Changing a helical minibinder against sigV

The site on sigV, an RNA polymerase sigma factor from Oscillospiraceae, sets aliphatic and aromatic side chains among acidic and basic ones. A binder there has to cover nonpolar surface without stranding a charge away from water or a partner.

Target sequence, possibly one domain of the protein: MGCSDLDSIAKDNMQRLYANAFMLLGSKHDAEDAAEEAIYQLYRRKPEFESDEHARAWLIRVTVNAALKQLRRRKFISDNSENELDAAAVDFDFSDRSDIIKAVHSLPTKLRTVIMLYYYDDMSSSEISRLLKIPQSTVTTRLSRGRKALKELLKGEYDYE

Starting binder, 63 residues: MSEAEKAFEELKKLLIELMEKMDELEEEIEKNGSEEAKNLEPIVRPDLSQAFQAVMELFLALN

In silico complex, binder last:
């Protein structure tokens, strides 16, 4: 299909890929790595795209997969040996509850992931189910819990901690 | 409340509203079988998601 060339596809989407990865990962460095992995795969595989929209969706999927791999690796490495965790302190700081980014990153990872895939990435619960390899009912439950938690954080409602 | 805090509160309200509209569209399809909602979803939901993205990216830029 006569979509844009690979260099244009990479340039036009890099900011979006980075932002998407950052919503999942909370680290600029890790988000850059995930976005760069997707760009590397673009040049390595040189897929045939039907449109620029097809290319963007493909790049987003690769970026999300790279971010999910990092989250799994981070879990394997995070044994709390170093506990300077700005994210943990932010999770309980009411002054930071007005910051949408901090609210999103205070969600448990499993809830944040389905929330961002559903609302930010425009994926259906069935698509998320296939991507994460979990039952669709689990996706729906996590969306319900994540939605409630995020709305409480965003409305400034008091946390009982 | 400062003007910046007011703007942040308005953006948070917008984000919640966007989530609710996307939820309403899904609910009309899954629970009510609405053919109108099924026809509208591929047209409307991408725009709602783009608005959600824009709000999130604004806050990302502010950090």
């Amino acid at each position: 299909m006569g979509c844009s060339d690979l260099d244009s596809i990479a340039k036009d989407n890099m900011q979006r890929l980075y932002a998407n990865a950052f919503m999942l990962l909370g680290s600029k460095h890790d988000a850059e790595d995930a976005a760069e992995e997707a760009i590397y795969q673009l040049y390595r595989r040189k897929p045939e795209f039907e449109s620029d929209e097809h290319a963007r969706a493909w790049l987003i999927r690769v970026t999300v997969n790279a971010a999910l791999k990092q989250l799994r690796r981070r879990k394997f490495i995070s044994d709390n040996s170093e506990n300077e965790l700005d994210a943990a302190a932010v999770d309980f700081d009411f002054s930071d509850r007005s910051d949408i980014i901090k609210a999103v990153h205070s969600l448990p990872t499993k809830l944040r992931t389905v929330i961002m895939l559903y609302y930010y990435d425009d994926m259906s619960s069935s698509e998320i189910s296939r991507l994460l390899k979990i039952p669709q009912s689990t996706v729906t439950t996590r969306l319900s819990r994540g939605r409630k938690a995020l709305k409480e954080l965003l409305k400034g409602e008091y946390d009982y901690e | 409340m400062s003007e910046a805090e007011k703007a942040f509160e308005e953006l948070k309200k917008l984000l919640i509203e966007l989530m609710e509209k996307m939820d309403e569209l899904e609910e009309e399809i899954e629970k009510n079988g609405s053919e109108e909602a099924k026809n509208l979803e591929p047209i409307v939901r991408p725009d709602l998601s783009q608005a959600f993205q824009a709000v999130m990216e604004l806050f990302l830029a502010l950090n």

Nothing was measured: all structures were computed, and each effect came from comparing modelled interfaces. Each mutant was made from the incumbent, the best design up to that point. Changes always refer to the binder, and target residues are marked as such.

1. L11V/M19Q/E57K/L60K. In helix 1, L11 grazed target I100 and M19 lay against target Y119, R147 and L150. In helix 2, E57 paired with target R16, and L60 covered target A19, F22 and M23. Predicted affinity fell far below the incumbent's, and no reliable pose emerged. Reversing a paired charge while making nonpolar contacts polar probably asked too much.

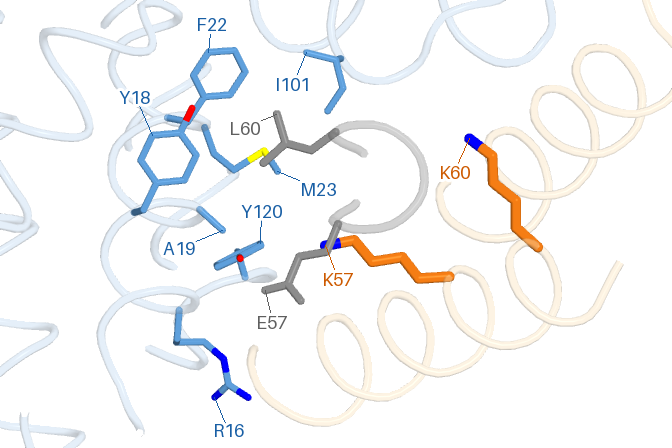
E57K and L60K laid onto the earlier pose near target R16, A19 and F22, with old side chains gray, new ones orange and target residues blue. Here and below, any dashes link polar atoms that lie close in one sampled model; the text follows the consensus of the predictions, so the two can differ.

2. E9P/L11F/F52Y/M56L. E9 had no steady partner and L11 brushed target I100. F52 sat against target M116, Y119 and Y120, and M56 against target M23, I100, V104 and Y120. The modelled bond was much weaker, with no dependable placement. Proline may have disturbed helix 1, or the added hydroxyl and branching may have spoiled the central packing.

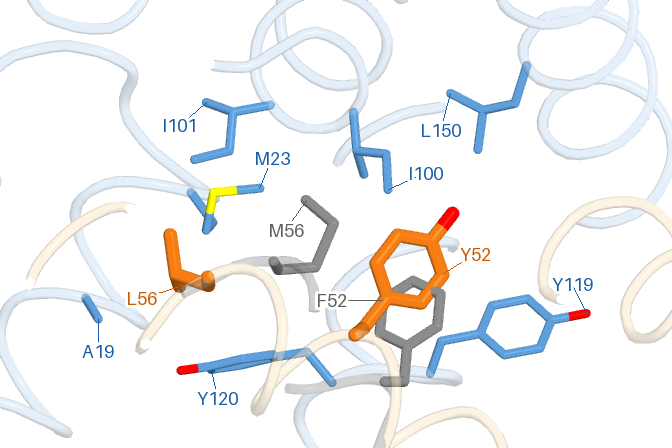
M56L and F52Y beside target M23, I100, Y119 and Y120.

3. F8L/F52L/V55A/L60Q. F8 skimmed target S98 and V55 target I100, while F52 and L60 held the nonpolar contacts already described. The binder was now predicted to bind more readily, and this mutant became the incumbent. The pose shifted: L52 kept only target M116, A55 settled against target I100, and Q60 hydrogen-bonded to the backbone of target Q15. Helix 1 gave up contacts with target Y119, while binder E26 gained a hydrogen bond to target S144. Smaller side chains perhaps let the helices reseat, though no single change could be credited.

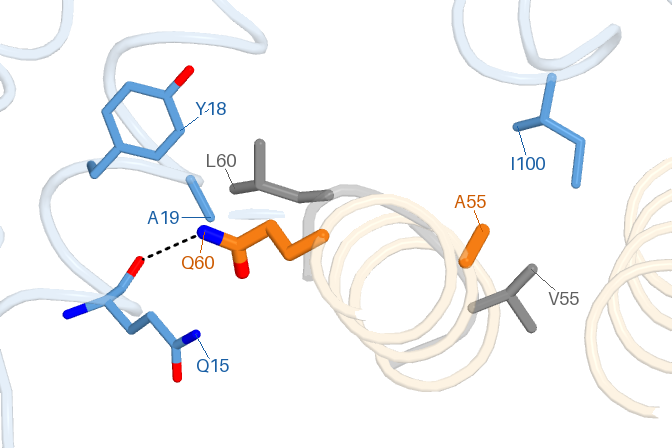
L60Q and V55A near target Q15 and I100, with the old binder laid onto the new pose.

4. D23S/S49D/Q53Y. D23 formed salt bridges with target R147 and K151. S49 and Q53 hydrogen-bonded to the backbone of target Y119 and Y120, respectively. Computed affinity dropped steeply, and the pose was uncertain. The likely costs were removing an acid from a basic patch and adding one near target D122.

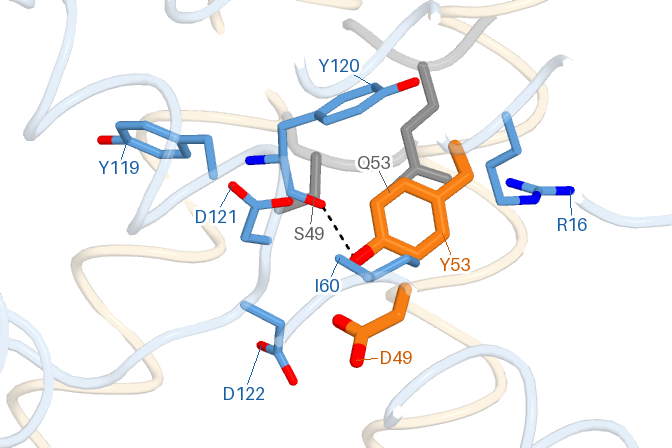
Q53Y and S49D near target Y119, Y120 and D122.

5. L8K/L52F/Q53V/A55Y. L8 lightly touched target S98 and I100, L52 met target M116, Q53 bonded to the backbone of target Y120, and A55 faced target I100. The predicted bond was far weaker than the incumbent's. K8 found no partner, V53 could not keep the hydrogen bond, and both new rings met target I100. The pose moved and binder R45 lost its hydrogen bonds to target Y118, suggesting that the extra bulk displaced helix 2.

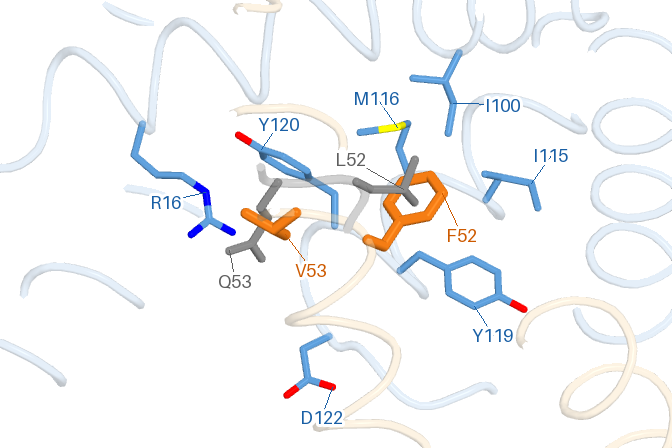
L52F and Q53V among target I100, M116, Y119 and Y120.

6. K13E/E57D/Q60L. Neither K13 nor E57 had a steady partner in this pose, and Q60 bonded to the backbone of target Q15. The mutant was expected to bind about as before, and the incumbent stayed. E13 and D57 remained unengaged, while L60 lay against target Y18 and A19. Nonpolar contact apparently made up for the lost hydrogen bond.

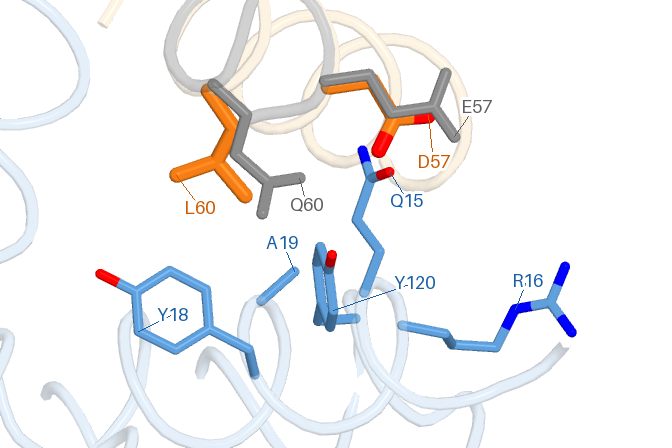
Q60L and E57D near target Q15, Y18 and A19.

7. E20K/D23E/A55T. E20 lay against target K151 and paired with target K155, D23 bridged target R147 and K151, and A55 touched target I100. Predicted affinity fell. K20 only grazed target K151, and E23 kept that lysine but lost the arginine. T55 still met target I100, but binder F59 and N63 left target F94. Poorer charge matching along helix 1 was a plausible cause.

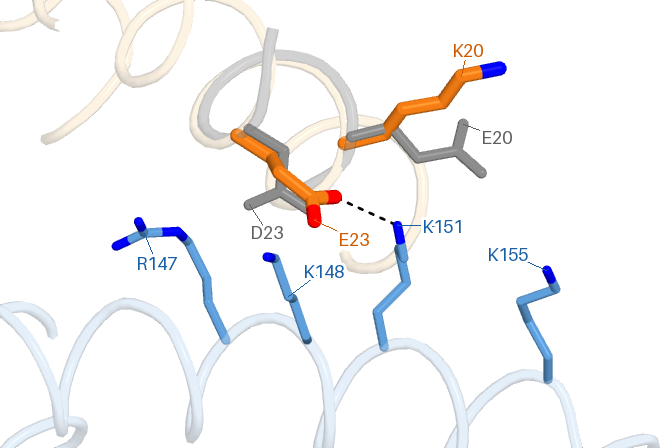
D23E and E20K facing target R147, K151 and K155.

8. I16A/S49T/L52Y. I16 rested on target L154 and K155, S49 bonded to the backbone of target Y119, and L52 met target M116. The computed bond was much weaker, and no pose could be trusted. Alanine probably left a gap under helix 1, while tyrosine may have crowded helix 2.

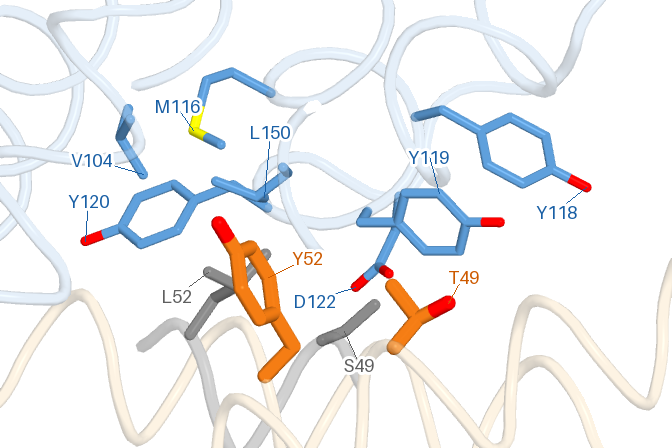
L52Y and S49T laid onto the earlier pose near target M116 and Y119.

9. E20D/E26D/E57S. E20 paired with target K155, E26 engaged target S144 and R147, and E57 was free. The binder was predicted to bind less readily. D20 paired with target K151 instead, D26 kept target R147 but lost S144, and S57 stayed free. Both shortened acids kept their charge, so reach seemed to matter too.

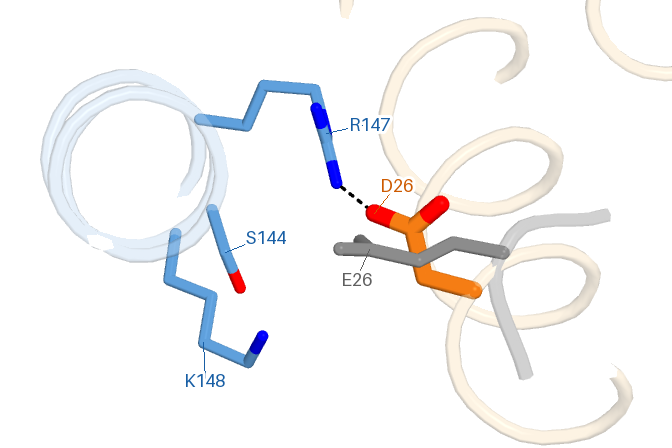
E26D beside target S144 and R147.

10. L15A/M19Q/A55T/F59W. L15 covered target I100 and L154, M19 lay along target R147, L150 and K151, and A55 met target I100. F59 nestled among target F22, F94, R97, S98 and I101. Modelled affinity fell sharply, leaving no credible pose. Helix 1 had lost nonpolar surface while helix 2 gained bulk, and either could have been responsible.

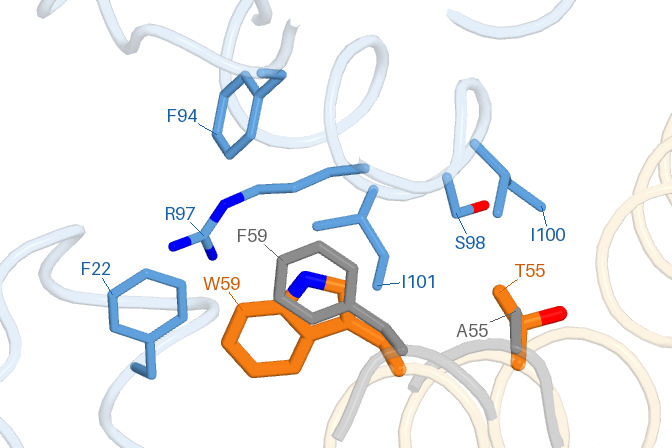
F59W and A55T near target F22, F94, I100 and I101.

11. I16Y/A55F/F59L. I16 touched target L154 and K155, A55 target I100, and F59 the pocket around target F22 and I101. The bond was predicted to be far weaker. Y16 added target K151 and F55 added target I101, but L59 retained only I101, and binder M56 left target A19 and F22. A ring at 55 evidently did not make up for the one removed at 59.

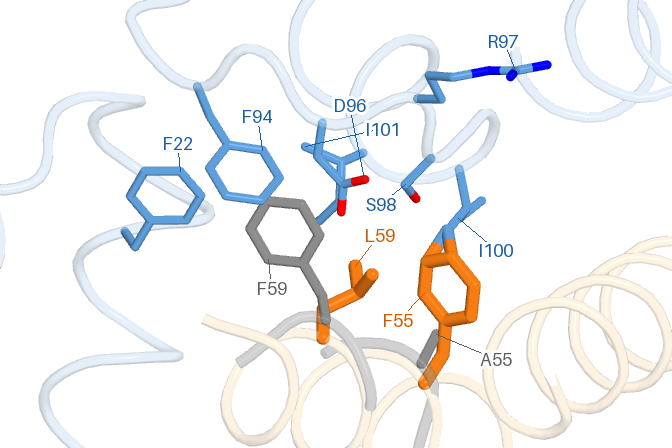
F59L and A55F near target F22, I100 and I101.

12. D23W/F59T/N63H. D23 paired with target R147 and K151, F59 filled its pocket, and N63, just past helix 2, touched target F94 and hydrogen-bonded to target R97. The mutant was expected to bind far less readily and had no settled pose. Tryptophan could not replace the salt bridges, and threonine was probably too small for the pocket.

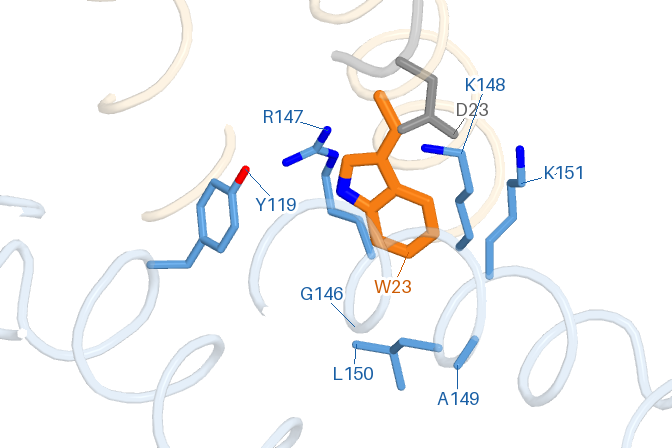
D23W laid onto the earlier pose near target R147 and K151.

13. P42V/R45K/Q60L. P42 had no steady contact, R45 hydrogen-bonded to target Y118 and the backbone of target M123, and Q60 bonded to target Q15. Predicted affinity stayed about level, and the changes were not kept. V42 was unengaged, K45 paired with target D122, and L60 touched target A19. A salt bridge may have offset the hydrogen bonds lost at 45.

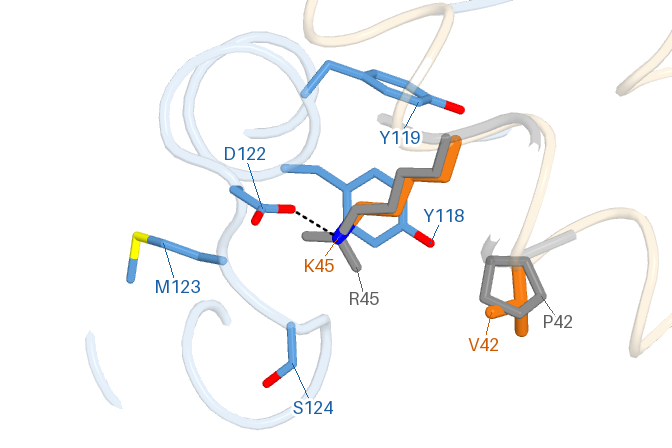
R45K and P42V near target Y118, D122 and M123.

14. I16M/E26L/Q60W. I16 lay on target L154 and K155, E26 engaged target S144 and R147, and Q60 met target Q15. The modelled bond was much weaker than the incumbent's. The pose shifted, with M16 keeping only target L154, L26 meeting target Y118, and W60 lying against target Y18, F22 and R97. The new packing apparently did not repay the loss of helix 1's polar anchor at 26.

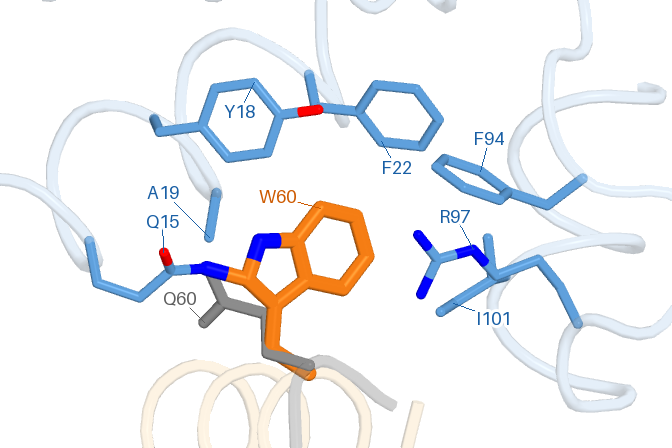
Q60W near target Y18, F22 and R97.

15. R45K/S49I/F59Y. R45 bonded to target Y118 and M123, S49 to the backbone of target Y119, and F59 occupied the pocket at target F22 and I101. The binder was predicted to bind more readily, and this mutant became the incumbent. K45 paired with target D122, and I49 lay against target Y119 and D122. Y59 stayed in the pocket and hydrogen-bonded to the backbone of target D96, though binder N63 lost its bond to target R97. R45K had also appeared in the level mutant 13, so the gain more likely involved I49, Y59 or both.

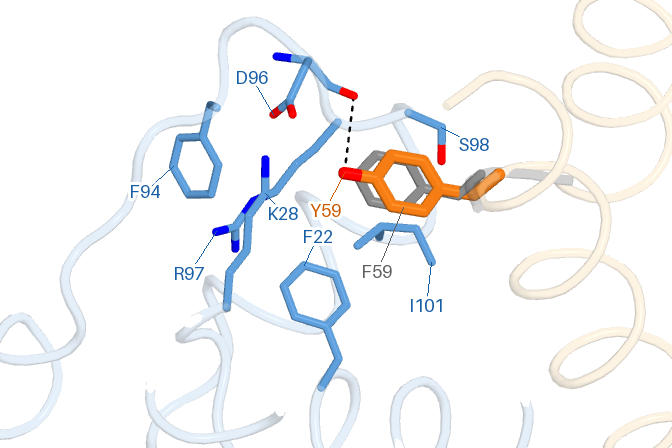
F59Y among target F22, D96, R97 and I101.

16. D23N/L48D/Y59E. D23 bridged target R147 and K151, L48 rested on target Y119, and Y59 held the pocket and target D96. Computed affinity plunged, and the binder could not be placed reliably. The changes neutralized a paired acid and put acids on nonpolar contacts, where shedding water was probably costly.

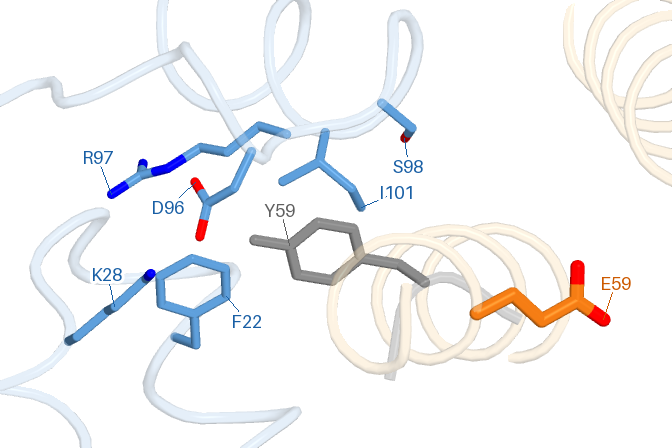
Y59E laid onto the earlier pose near target F22, D96 and I101.

17. M19I/E41K/D47N. M19 lay along target R147, L150 and K151, while E41 and D47 had no steady partners. The predicted bond was far weaker. I19 kept the same neighbours, K41 brushed target Y118, and N47 stayed free. Farther off, binder Y59 and Q60 lost their hydrogen bonds to the target backbone. The local contacts did not explain so large a loss.

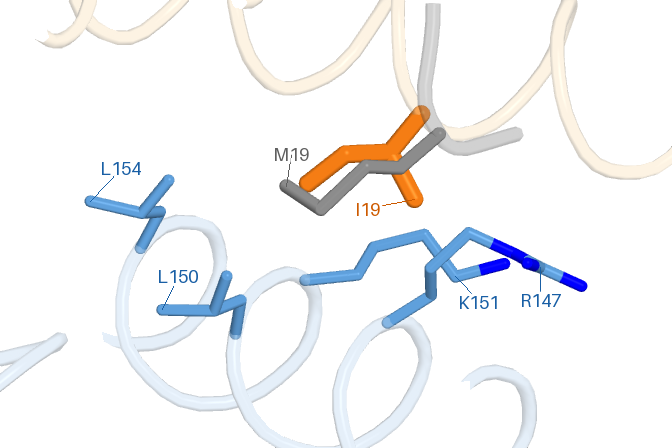
M19I against target R147, L150 and K151.

18. L8W/K12L/K45V. L8 grazed target S98 and I100. K12 paired with target D99 and lay across target I100, L154 and Y158, and K45 paired with target D122. The mutant was expected to bind much less readily, and no firm pose was found. Each lysine had supplied both packing and a charge, and the replacements could offer only packing, a likely reason for the loss.

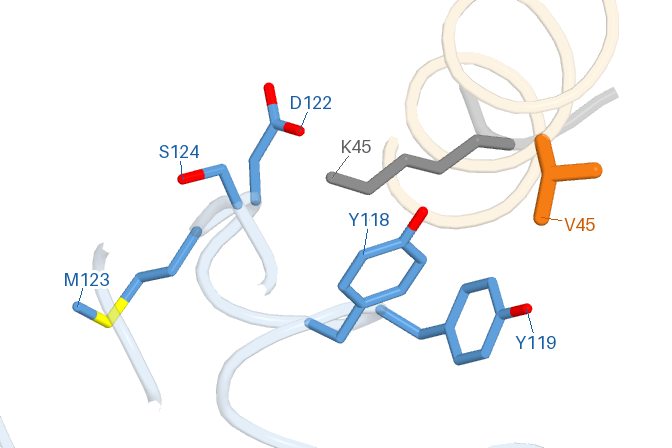
K45V laid onto the earlier pose near target Y118, Y119 and D122.

19. E9V/L11F/D23E/Q53E. E9 sat close to the like charge of target D99, L11 skimmed target I100, D23 bridged target R147 and K151, and Q53 bonded to the backbone of target Y120. Predicted affinity fell far below the incumbent's. V9 removed the like-charge contact and F11 added nothing. E23 lost target R147, E53 lost its hydrogen bond, and binder Y59 let go of target D96. Glutamate was probably too long at 23, and at 53 it could not donate to a backbone carbonyl.

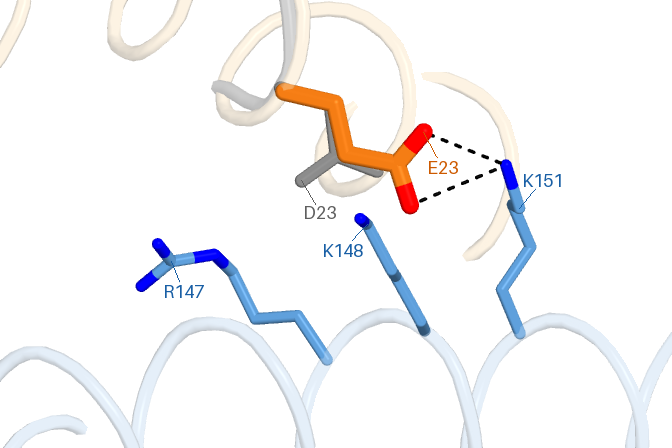
D23E beside target R147 and K151.

The best design overall was mutant 15, predicted to bind better than the start through a confidently modelled interface. It carried F8L/F52L/V55A/L60Q from mutant 3 together with R45K/S49I/F59Y.

Final binder: MSEAEKALEELKKLLIELMEKMDELEEEIEKNGSEEAKNLEPIVKPDLIQALQAAMELYQALN

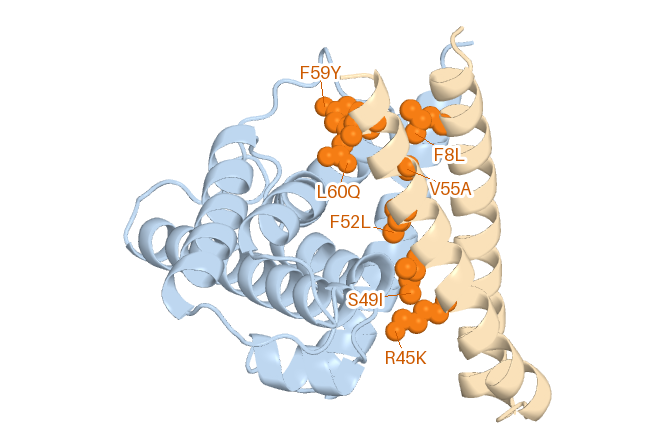
The final complex, with the target pale blue, the binder pale orange and the side chains that differ from the start as orange spheres.

Since changes always came in groups, the target's preferences are inferences. On binder helix 1, the predictions favored acids facing the basic patch of target R147, K151 and K155: glutamate at 20 and 26, and aspartate at 23, where every replacement belonged to a poorer mutant. They also favored nonpolar L15, I16 and M19 over target I100, L150 and L154, with K12 reaching target D99.

On helix 2, they favored a base at 45 near target D122, aliphatic residues at 48, 49 and 52 against target Y119, and glutamine at 53 for the backbone of target Y120. The best design kept 55 small beside target I100, spread M56 over target A19, F22 and M23, and used tyrosine at 59 to fill the pocket and reach the backbone of target D96. Position 60 accepted glutamine or leucine, and 13, 42 and 57 appeared tolerant in the incumbent's pose.

The predictions argued against enlarging 52 or 55 once the helices had reseated, removing the ring at 59, charging the nonpolar contacts, and altering the charge or length of the acids that face the basic patch.